Designing a minibinder against YlqD

Target, the YlqD protein from Alkalihalobacillus: MKFIRKAIVKHILTESKKEELLTDIQEQLFACQKEKKQLEFQQHKALKELGHKHDEHSIRLKYNKEIKKREERIHTLSFREQQIHKLELGSELKVDQVDLVIERNIGEEWFDEKSQLEIIVKDGLLIEYRESRNTHE

Starting binder: GMTEEEFYEDLKEALKEVFLELYPEIKKYPKAFSEAVDEVIDELKEKGNGLDIDGDVFQEAMDALKEEMDERIDEEEDDQ

Co-folded model of the target and the binder:
């Protein structure tokens, strides 16, 4: 009989994978910093073109909210970058969860409910499939 | 390698620094801020499996801290 079980997909942090992750973060940082600069310019232009000051507060509030969202995103990406730099090569990174079709027949052992199925990928290759217990550490 | 304790300590340090930078008005409530940060970190520890490097955890912490600060500031104002 066939059953569906959840499995965690983990990637090995190779030099190639680490470079890929860092490059992706740096591209997102650059894009987000550009968006922030565009918002700052648009805010300055909107305030300069305003003939009277009675709308100034509303314009500042709108743009400051969007600028702050970009500032928070930049810090989020920076924190992620710092954590990636601290990881040792060979570390396993949790990146996804998938459904596996697994066969069990009457008389076979049932799955250990406290264990997790894990799929290990290294540079695009499936290298390991294992069952491991969820532990702290 | 990086441990779960190291991850959350890094997160706590970054969270304090960034939140003060972006929301400097909370300097008026130093006790509330310290308590709110500790609460947010404890809540995240209860949810996490350790070395999850998902960048969204920092934003989740920022969002949670905003809510926690609003709550604690209201409580201080009601107690006065």
């Amino acid at each position: 009989m066939k059953f569906i079980r959840k499995a965690i997909v983990k990637h090995i942090l190779t030099e190639s994978k680490k470079e890929e992750l860092l490059t992706d973060i740096q591209e997102q940082l650059f894009a987000c910093q550009k968006e922030k600069k565009q918002l700052e310019f648009q805010q300055h232009k909107a305030l300069k073109e305003l003939g009277h000051k009675h709308d100034e507060h509303s314009i500042r509030l709108k743009y400051n909210k969007e600028i702050k969202k970009r500032e928070e995103r930049i810090h989020t990406l920076s924190f992620r970058e710092q954590q990636i730099h601290k990881l040792e090569l060979g570390s396993e990174l949790k990146v996804d969860q998938v459904d596996l079709v697994i066969e069990r027949n009457i008389g076979e052992e049932w799955f250990d409910e406290k264990s997790q199925l894990e799929i290990i990928v290294k540079d695009g290759l499936l290298i390991e499939y294992r069952e491991s217990r969820n532990t702290h550490e | 390698g990086m441990t779960e304790e190291e991850f959350y300590e890094d997160l706590k340090e970054a969270l304090k620094e960034v939140f003060l930078e972006l929301y400097p008005e909370i300097k008026k409530y130093p006790k509330a801020f310290s308590e709110a940060v500790d609460e947010v970190i404890d809540e995240l520890k209860e949810k996490g499996n350790g070395l999850d490097i998902d960048g969204d955890v920092f934003q989740e912490a920022m969002d949670a801290l905003k809510e926690e600060m609003d709550e604690r500031i209201d409580e201080e104002e009601d107690d006065q």

All structures and outcomes here are computed predictions, not measurements, and real binding may differ.

1. Binder K66, in helix 4, forms a salt bridge with target E72. If we make K66S, do we lose affinity? Prediction: Yes, affinity is expected to fall. Serine makes no lasting contact with the target, probably because it is short and lacks the positive charge that pairs with E72. The starting design remains the current lead.

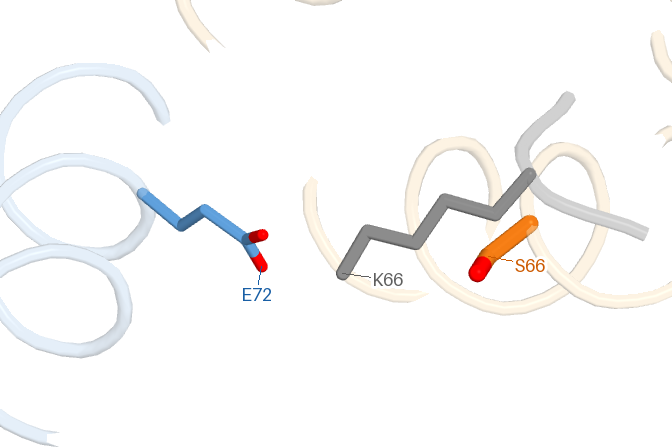
K66S beside target E72, with the old side chain gray, the new one orange and target residues blue. Only one of the repeated predictions is pictured each time, with dashes for its possible hydrogen bonds; only those that persist from model to model count as bonds in the text.

2. Binder loop residue N49 has no stable target contact, while K66 pairs with target E72. Does N49M/K66M favor or disfavor binding? Prediction: It strongly disfavors binding and is dropped. The binder sits differently, with M49 against target L93 and M66 out of contact. The missing salt bridge may contribute, but the effects of the two replacements cannot be separated.

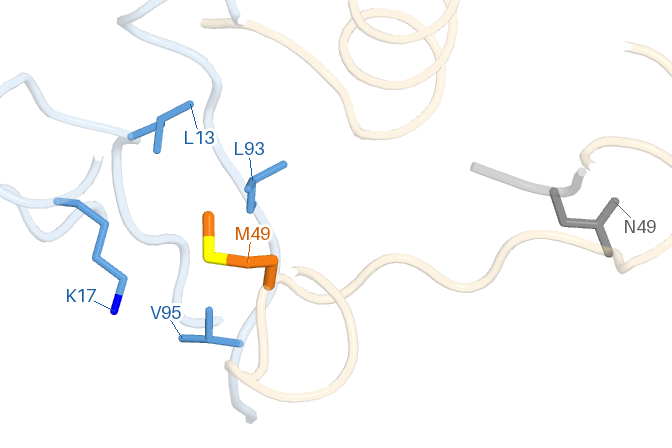
N49M near target L13, K17, L93 and V95, with the old binder laid onto the new pose.

3. In binder helix 1, E21 grazes target H75, while L22 rests against target E71 and E72 and has a backbone hydrogen bond to target K68. How does E21Q/L22N stack up against the current lead on binding? Prediction: Far behind it, so the lead stands. No reliable bound arrangement emerges. Losing leucine's nonpolar surface is a plausible cause, though E21Q may share the blame.

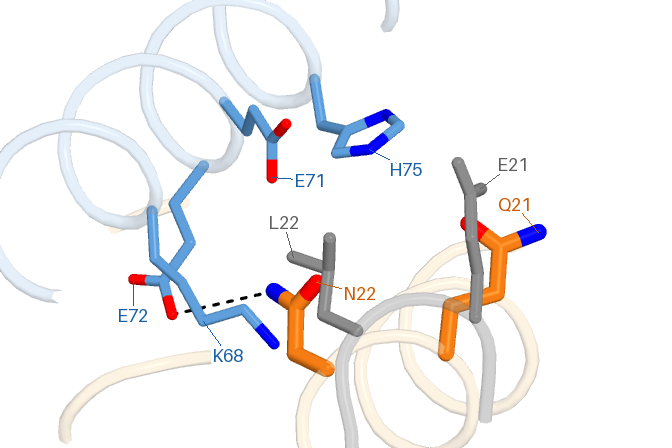
E21Q/L22N with target K68, E71, E72 and H75.

4. Binder A14, in helix 1, lies against target F79. What's the binding verdict on A14E? Prediction: Indifferent, with no real change expected. Glutamate still touches F79, perhaps through its methylene groups while its charge stays in water. The current lead keeps alanine.

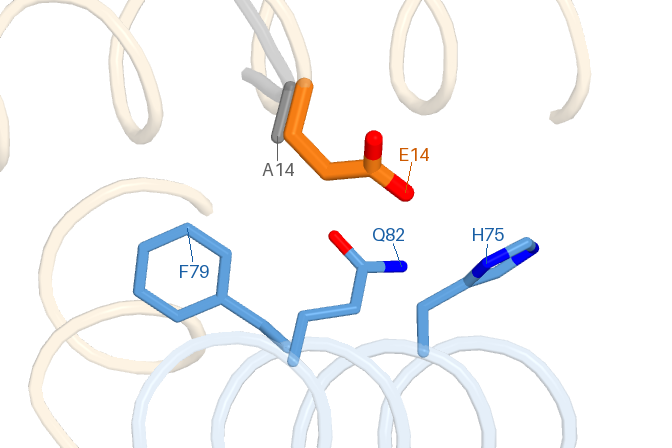
A14E with target H75, F79 and Q82.

5. Binder F58, in helix 4, nestles against target H75, T76 and F79. If we make F58L, do we lose affinity? Prediction: No, we are expected to gain it. Leucine keeps the T76 and F79 contacts but leaves H75, which now hydrogen-bonds to binder E21. Binder D54 gains a salt bridge and a backbone hydrogen bond with target R80. The smaller hydrophobic side chain may let the surfaces settle together better. F58L is carried forward.

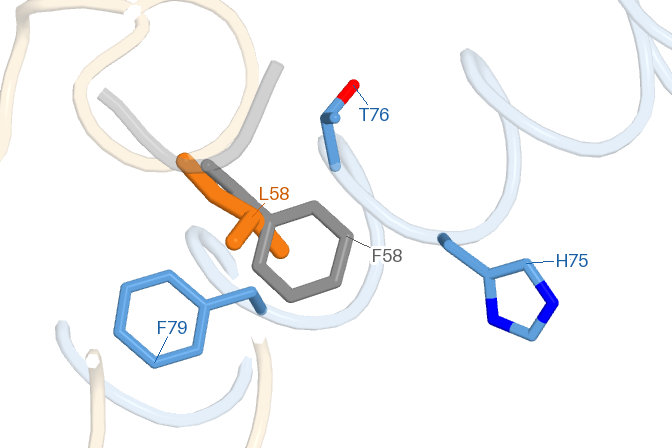
F58L with target H75, T76 and F79.

6. Binder D10, in helix 1, hydrogen-bonds to target Q83 and pairs with target K86. Binder loop residue D54 has its links to target R80 and touches target V95. Does D10K/D54Q favor or disfavor binding? Prediction: It does neither, and the lead is unchanged. K10 only brushes target F79, while Q54 retains the backbone bond to R80. Binder Q59 gains a hydrogen bond to target T76, and binder M2 leaves target Q83. The lost salt bridges may matter little, or the new bond may offset them.

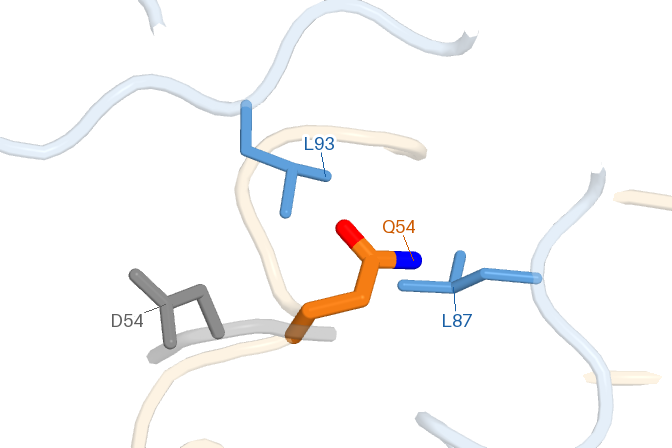
D54Q with target L87 and L93, the old binder laid onto the new pose.

7. Binder G1, at the chain's start, hardly reaches target E88, and K66 still pairs with target E72. How does G1A/K66N stack up against the current lead on binding? Prediction: Far behind it, and neither replacement is kept. The variant cannot be placed on the target with confidence. Round 1 makes the loss of lysine a suspect, but an effect of G1A cannot be excluded.

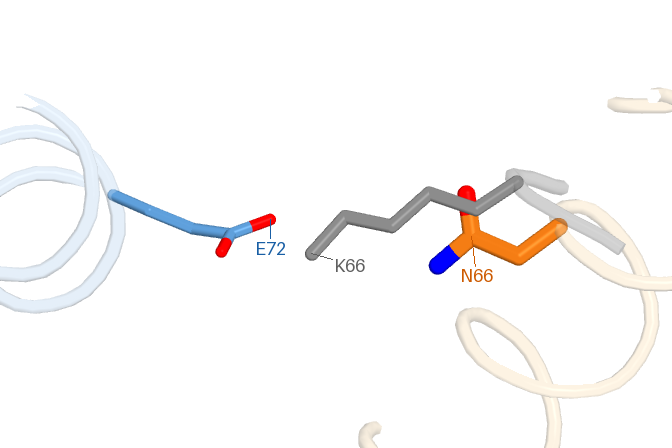
K66N near target E72, with the variant laid onto the earlier design's pose.

8. Binder loop residue I53 sits against target Q83, I84 and L87. What's the binding verdict on I53E? Prediction: Favorable, with stronger binding expected. Glutamate finds different target partners: a salt bridge with K17, a hydrogen bond to H11, packing against L21, L93 and V95, a backbone hydrogen bond to R80 and a backbone-to-backbone bond with K94. Binder D54 and D56 release target R80, while binder G55 gains a backbone bond to it and Q59 bonds to target T76. The acid probably anchors a shifted loop beside complementary polar groups. I53E joins the lead.

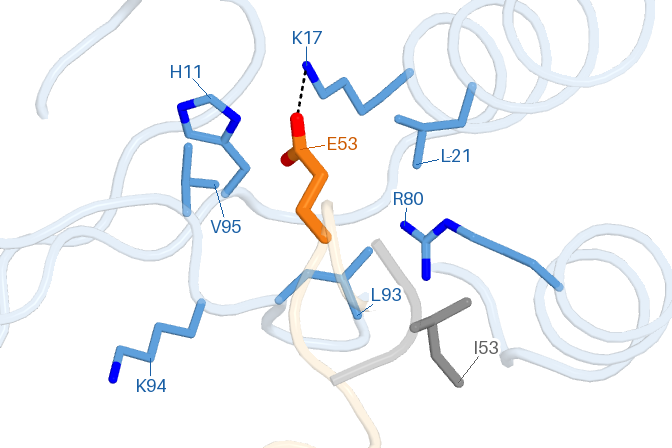
I53E among target H11, K17, L21, R80, L93, K94 and V95, with the old binder laid onto the new pose.

9. Binder M62, in helix 4, leans on target E72. If we make M62Y, do we lose affinity? Prediction: Yes, modelled affinity falls sharply, so methionine stays. Tyrosine touches and hydrogen-bonds to E72, and binder L22 reaches target E71. However, the hydrogen bonds from binder Y23 to target E72 and binder Q59 to target T76 disappear. The rigid ring may disturb a network that flexible methionine accommodates.

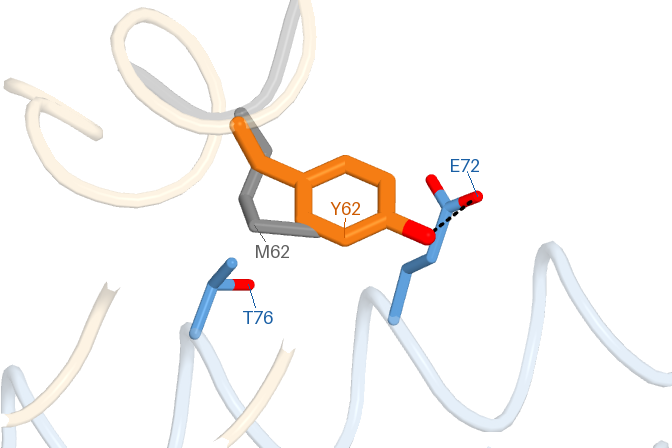
M62Y with target E72 and T76.

10. Binder M2, in the opening loop, contacts target Q83, K86 and L87. Does M2H favor or disfavor binding? Prediction: It does neither, and is not adopted. Histidine stays against K86 and hydrogen-bonds to Q83 but loses L87, apparently an even trade of nonpolar contact for polar.

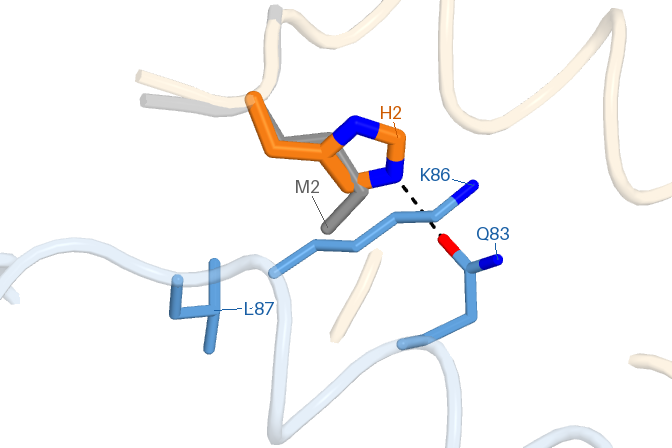
M2H with target Q83, K86 and L87.

11. Binder G1 skims target E88, and M62 rests on target E72. How does G1H/M62K stack up against the current lead on binding? Prediction: Far behind it, so the pair is discarded. H1 meets E88, and K62 adds a salt bridge with E72. Binder E17 and E21 lie against target H75, but E21 also nears the like charge of target E71. Binder Y23 loses its bond to target E72, and binder E53 loses target H11 and L93. These disruptions may outweigh the new charge pair, though neither replacement is tested alone.

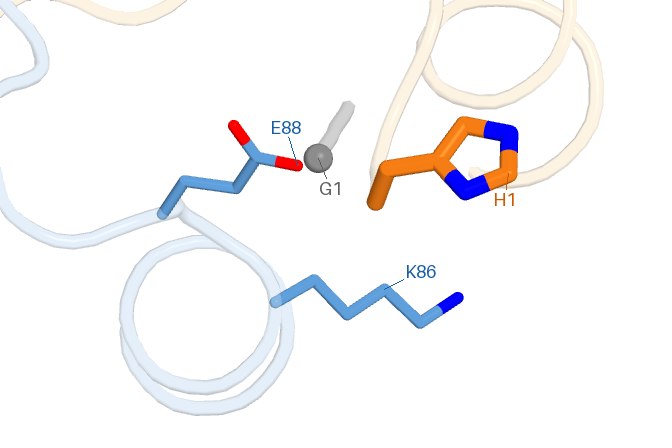
G1H with target K86 and E88.

12. Binder L11, in helix 1, presses against target F79. What's the binding verdict on L11Q? Prediction: Unfavorable, with much weaker binding expected. No dependable complex is found. A polar amide probably suits the aromatic ring poorly, and it might also unsettle the binder's own core. Leucine stays.

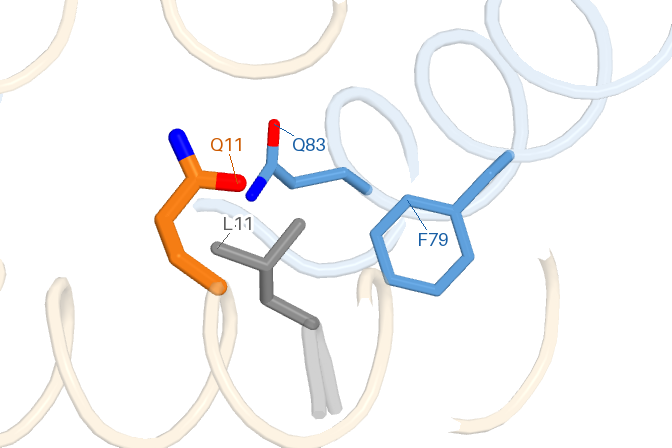
L11Q with target F79 and Q83.

13. Binder F7, in helix 1, touches target F79 and Q83, while loop residue D56 forms a salt bridge with target R73. If we make F7Y/D56E, do we lose affinity? Prediction: Yes, computed affinity falls, and the lead stands. E56 preserves the bridge, but Y7 retains only Q83. Binder L51 gains contacts with target L87, L93 and K94, while binder G55 and Q59 lose their bonds to target R80 and T76, respectively. Leaving F79 may be costly, but either replacement could be responsible.

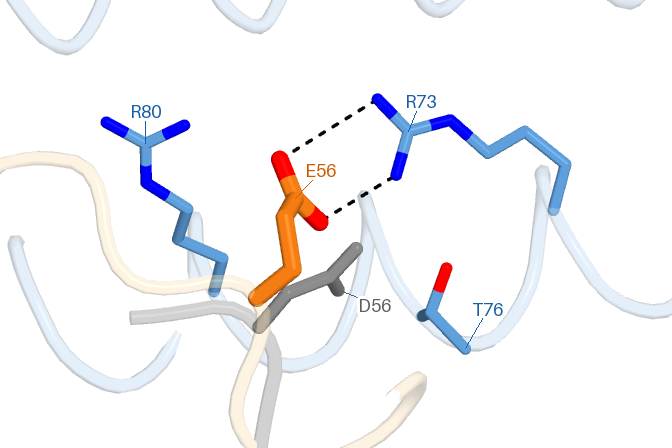
D56E with target R73, T76 and R80.

14. Binder L22 contacts target K68 and E72, while Q59, in helix 4, hydrogen-bonds to target E72 and T76. Does L22A/Q59K favor or disfavor binding? Prediction: It disfavors binding and is set aside. A22 falls out of contact, and K59 merely rests on T76. Binder Y23 and K66 also lose their links to E72, although binder L51 gains a backbone bond with target K94. The weakened network around target E72 is the likely cause.

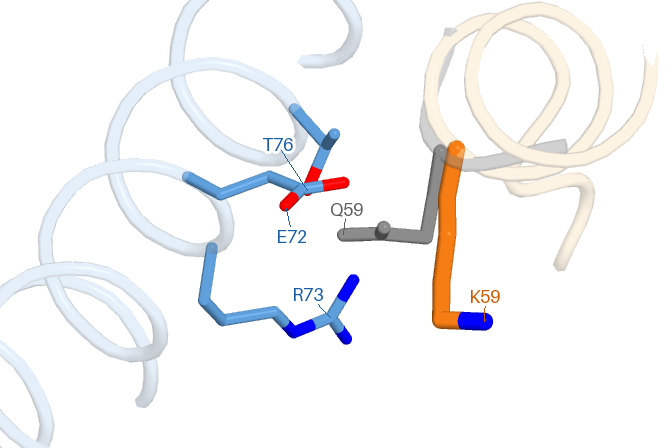
Q59K with target E72, R73 and T76.

15. Binder M2 lies against target Q83, K86 and L87, while loop residue G50 has no lasting contact. How does M2L/G50F stack up against the current lead on binding? Prediction: Ahead of it, and both replacements are carried forward. L2 keeps methionine's partners and adds a backbone-to-backbone hydrogen bond with K86, while F50 covers L87. Binder G48 and L51 gain backbone bonds to target K94, and L51 touches target L93. Added nonpolar burial and backbone pairing probably help, but neither replacement can be credited alone.

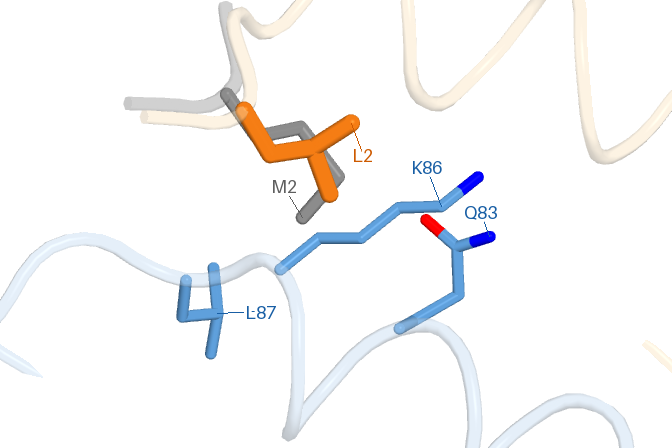
M2L with target Q83, K86 and L87.

16. Binder loop residues L51 and E53 both contact target L93 and K94, and E53 also engages target H11, K17, L21 and V95. What's the binding verdict on L51W/E53N? Prediction: Unfavorable, with far weaker binding expected, so the lead is retained. W51 lies against target R80, I84 and L93 but lacks the backbone bond with K94. N53 contacts target R80, K94 and V95, without the links to H11 and K17. Binder F50 leaves target L87, and binder Q59 loses its bond to target T76. Both the lost charge and the added bulk could be displacing the loop.

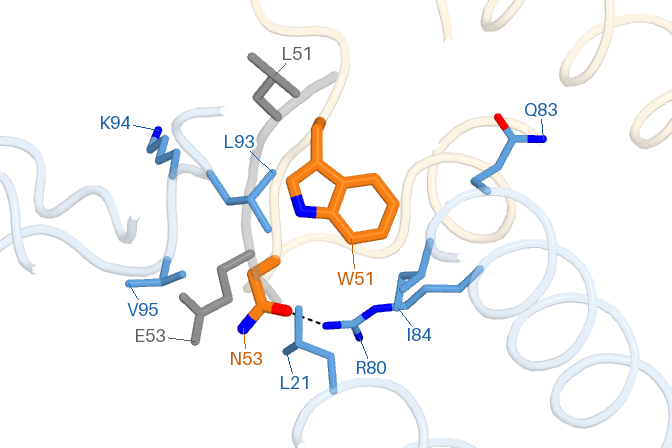
L51W/E53N among target L21, R80, Q83, I84, L93, K94 and V95.

17. Binder E21 hydrogen-bonds to target H75. If we make E21M, do we lose affinity? Prediction: No, modelled affinity is kept. Methionine lies against the histidine ring instead, so packing may substitute for the hydrogen bond. This tolerance hints that L22N mattered more in round 3. The lead keeps E21.

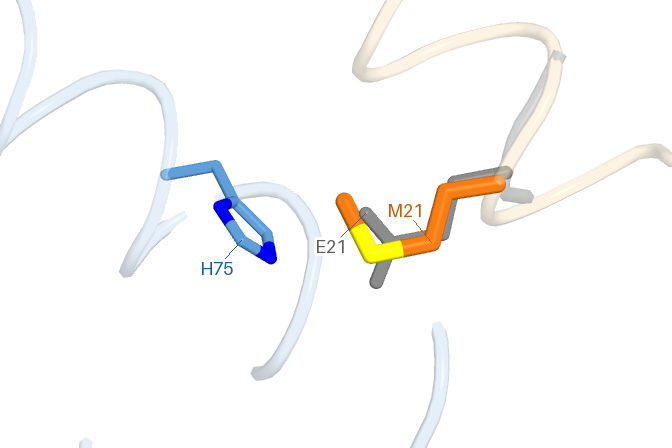
E21M beside target H75.

18. Binder D10 touches target F79, hydrogen-bonds to target Q83 and forms a salt bridge with target K86. Does D10E favor or disfavor binding? Prediction: It does neither, and D10 stays. The longer acid loses F79 but preserves the polar interactions, consistent with the tolerance suggested by round 6.

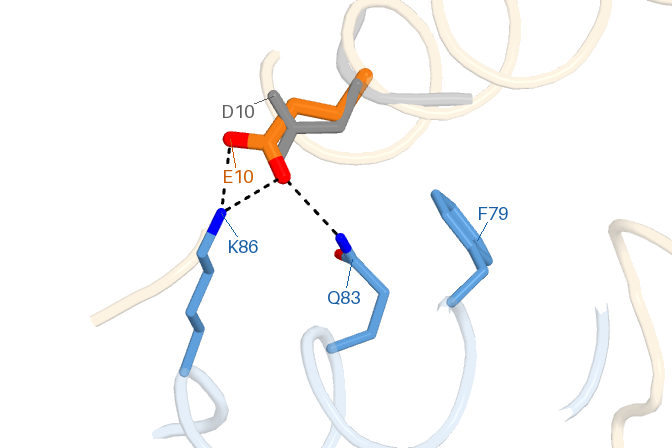
D10E with target F79, Q83 and K86.

The best design overall carries M2L/G50F/I53E/F58L. It is predicted to bind far better than the start, with a confidently modelled interface.

Final binder: GLTEEEFYEDLKEALKEVFLELYPEIKKYPKAFSEAVDEVIDELKEKGNFLDEDGDVLQEAMDALKEEMDERIDEEEDDQ

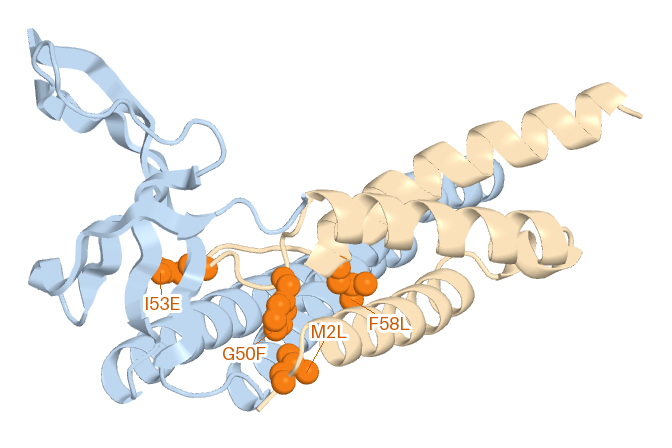
The final complex, with the target pale blue, the binder pale orange and side chains that differ from the start as orange spheres.

Around target F79, the predictions favor hydrophobic binder side chains: F7, L11 and, at position 58, leucine over phenylalanine. Around target E72, they favor a positive charge at binder position 66, flexible nonpolar M62, and probably L22 together with hydrogen bonds from Y23 and Q59. In the binder loop, they favor glutamate at position 53, facing target H11 and K17, and backbone pairing with target K94. Binder L2 and F50, tested only together, supply nonpolar cover for target L87.

Binder positions 10, 14 and 21 appear more forgiving. The predictions argue against making binder L11 polar, removing the charge of K66, or combining a bulky residue at 51 with a neutral one at 53. They also discourage tyrosine, and possibly lysine, at binder position 62, where a new bond to target E72 comes with the loss of neighboring interactions.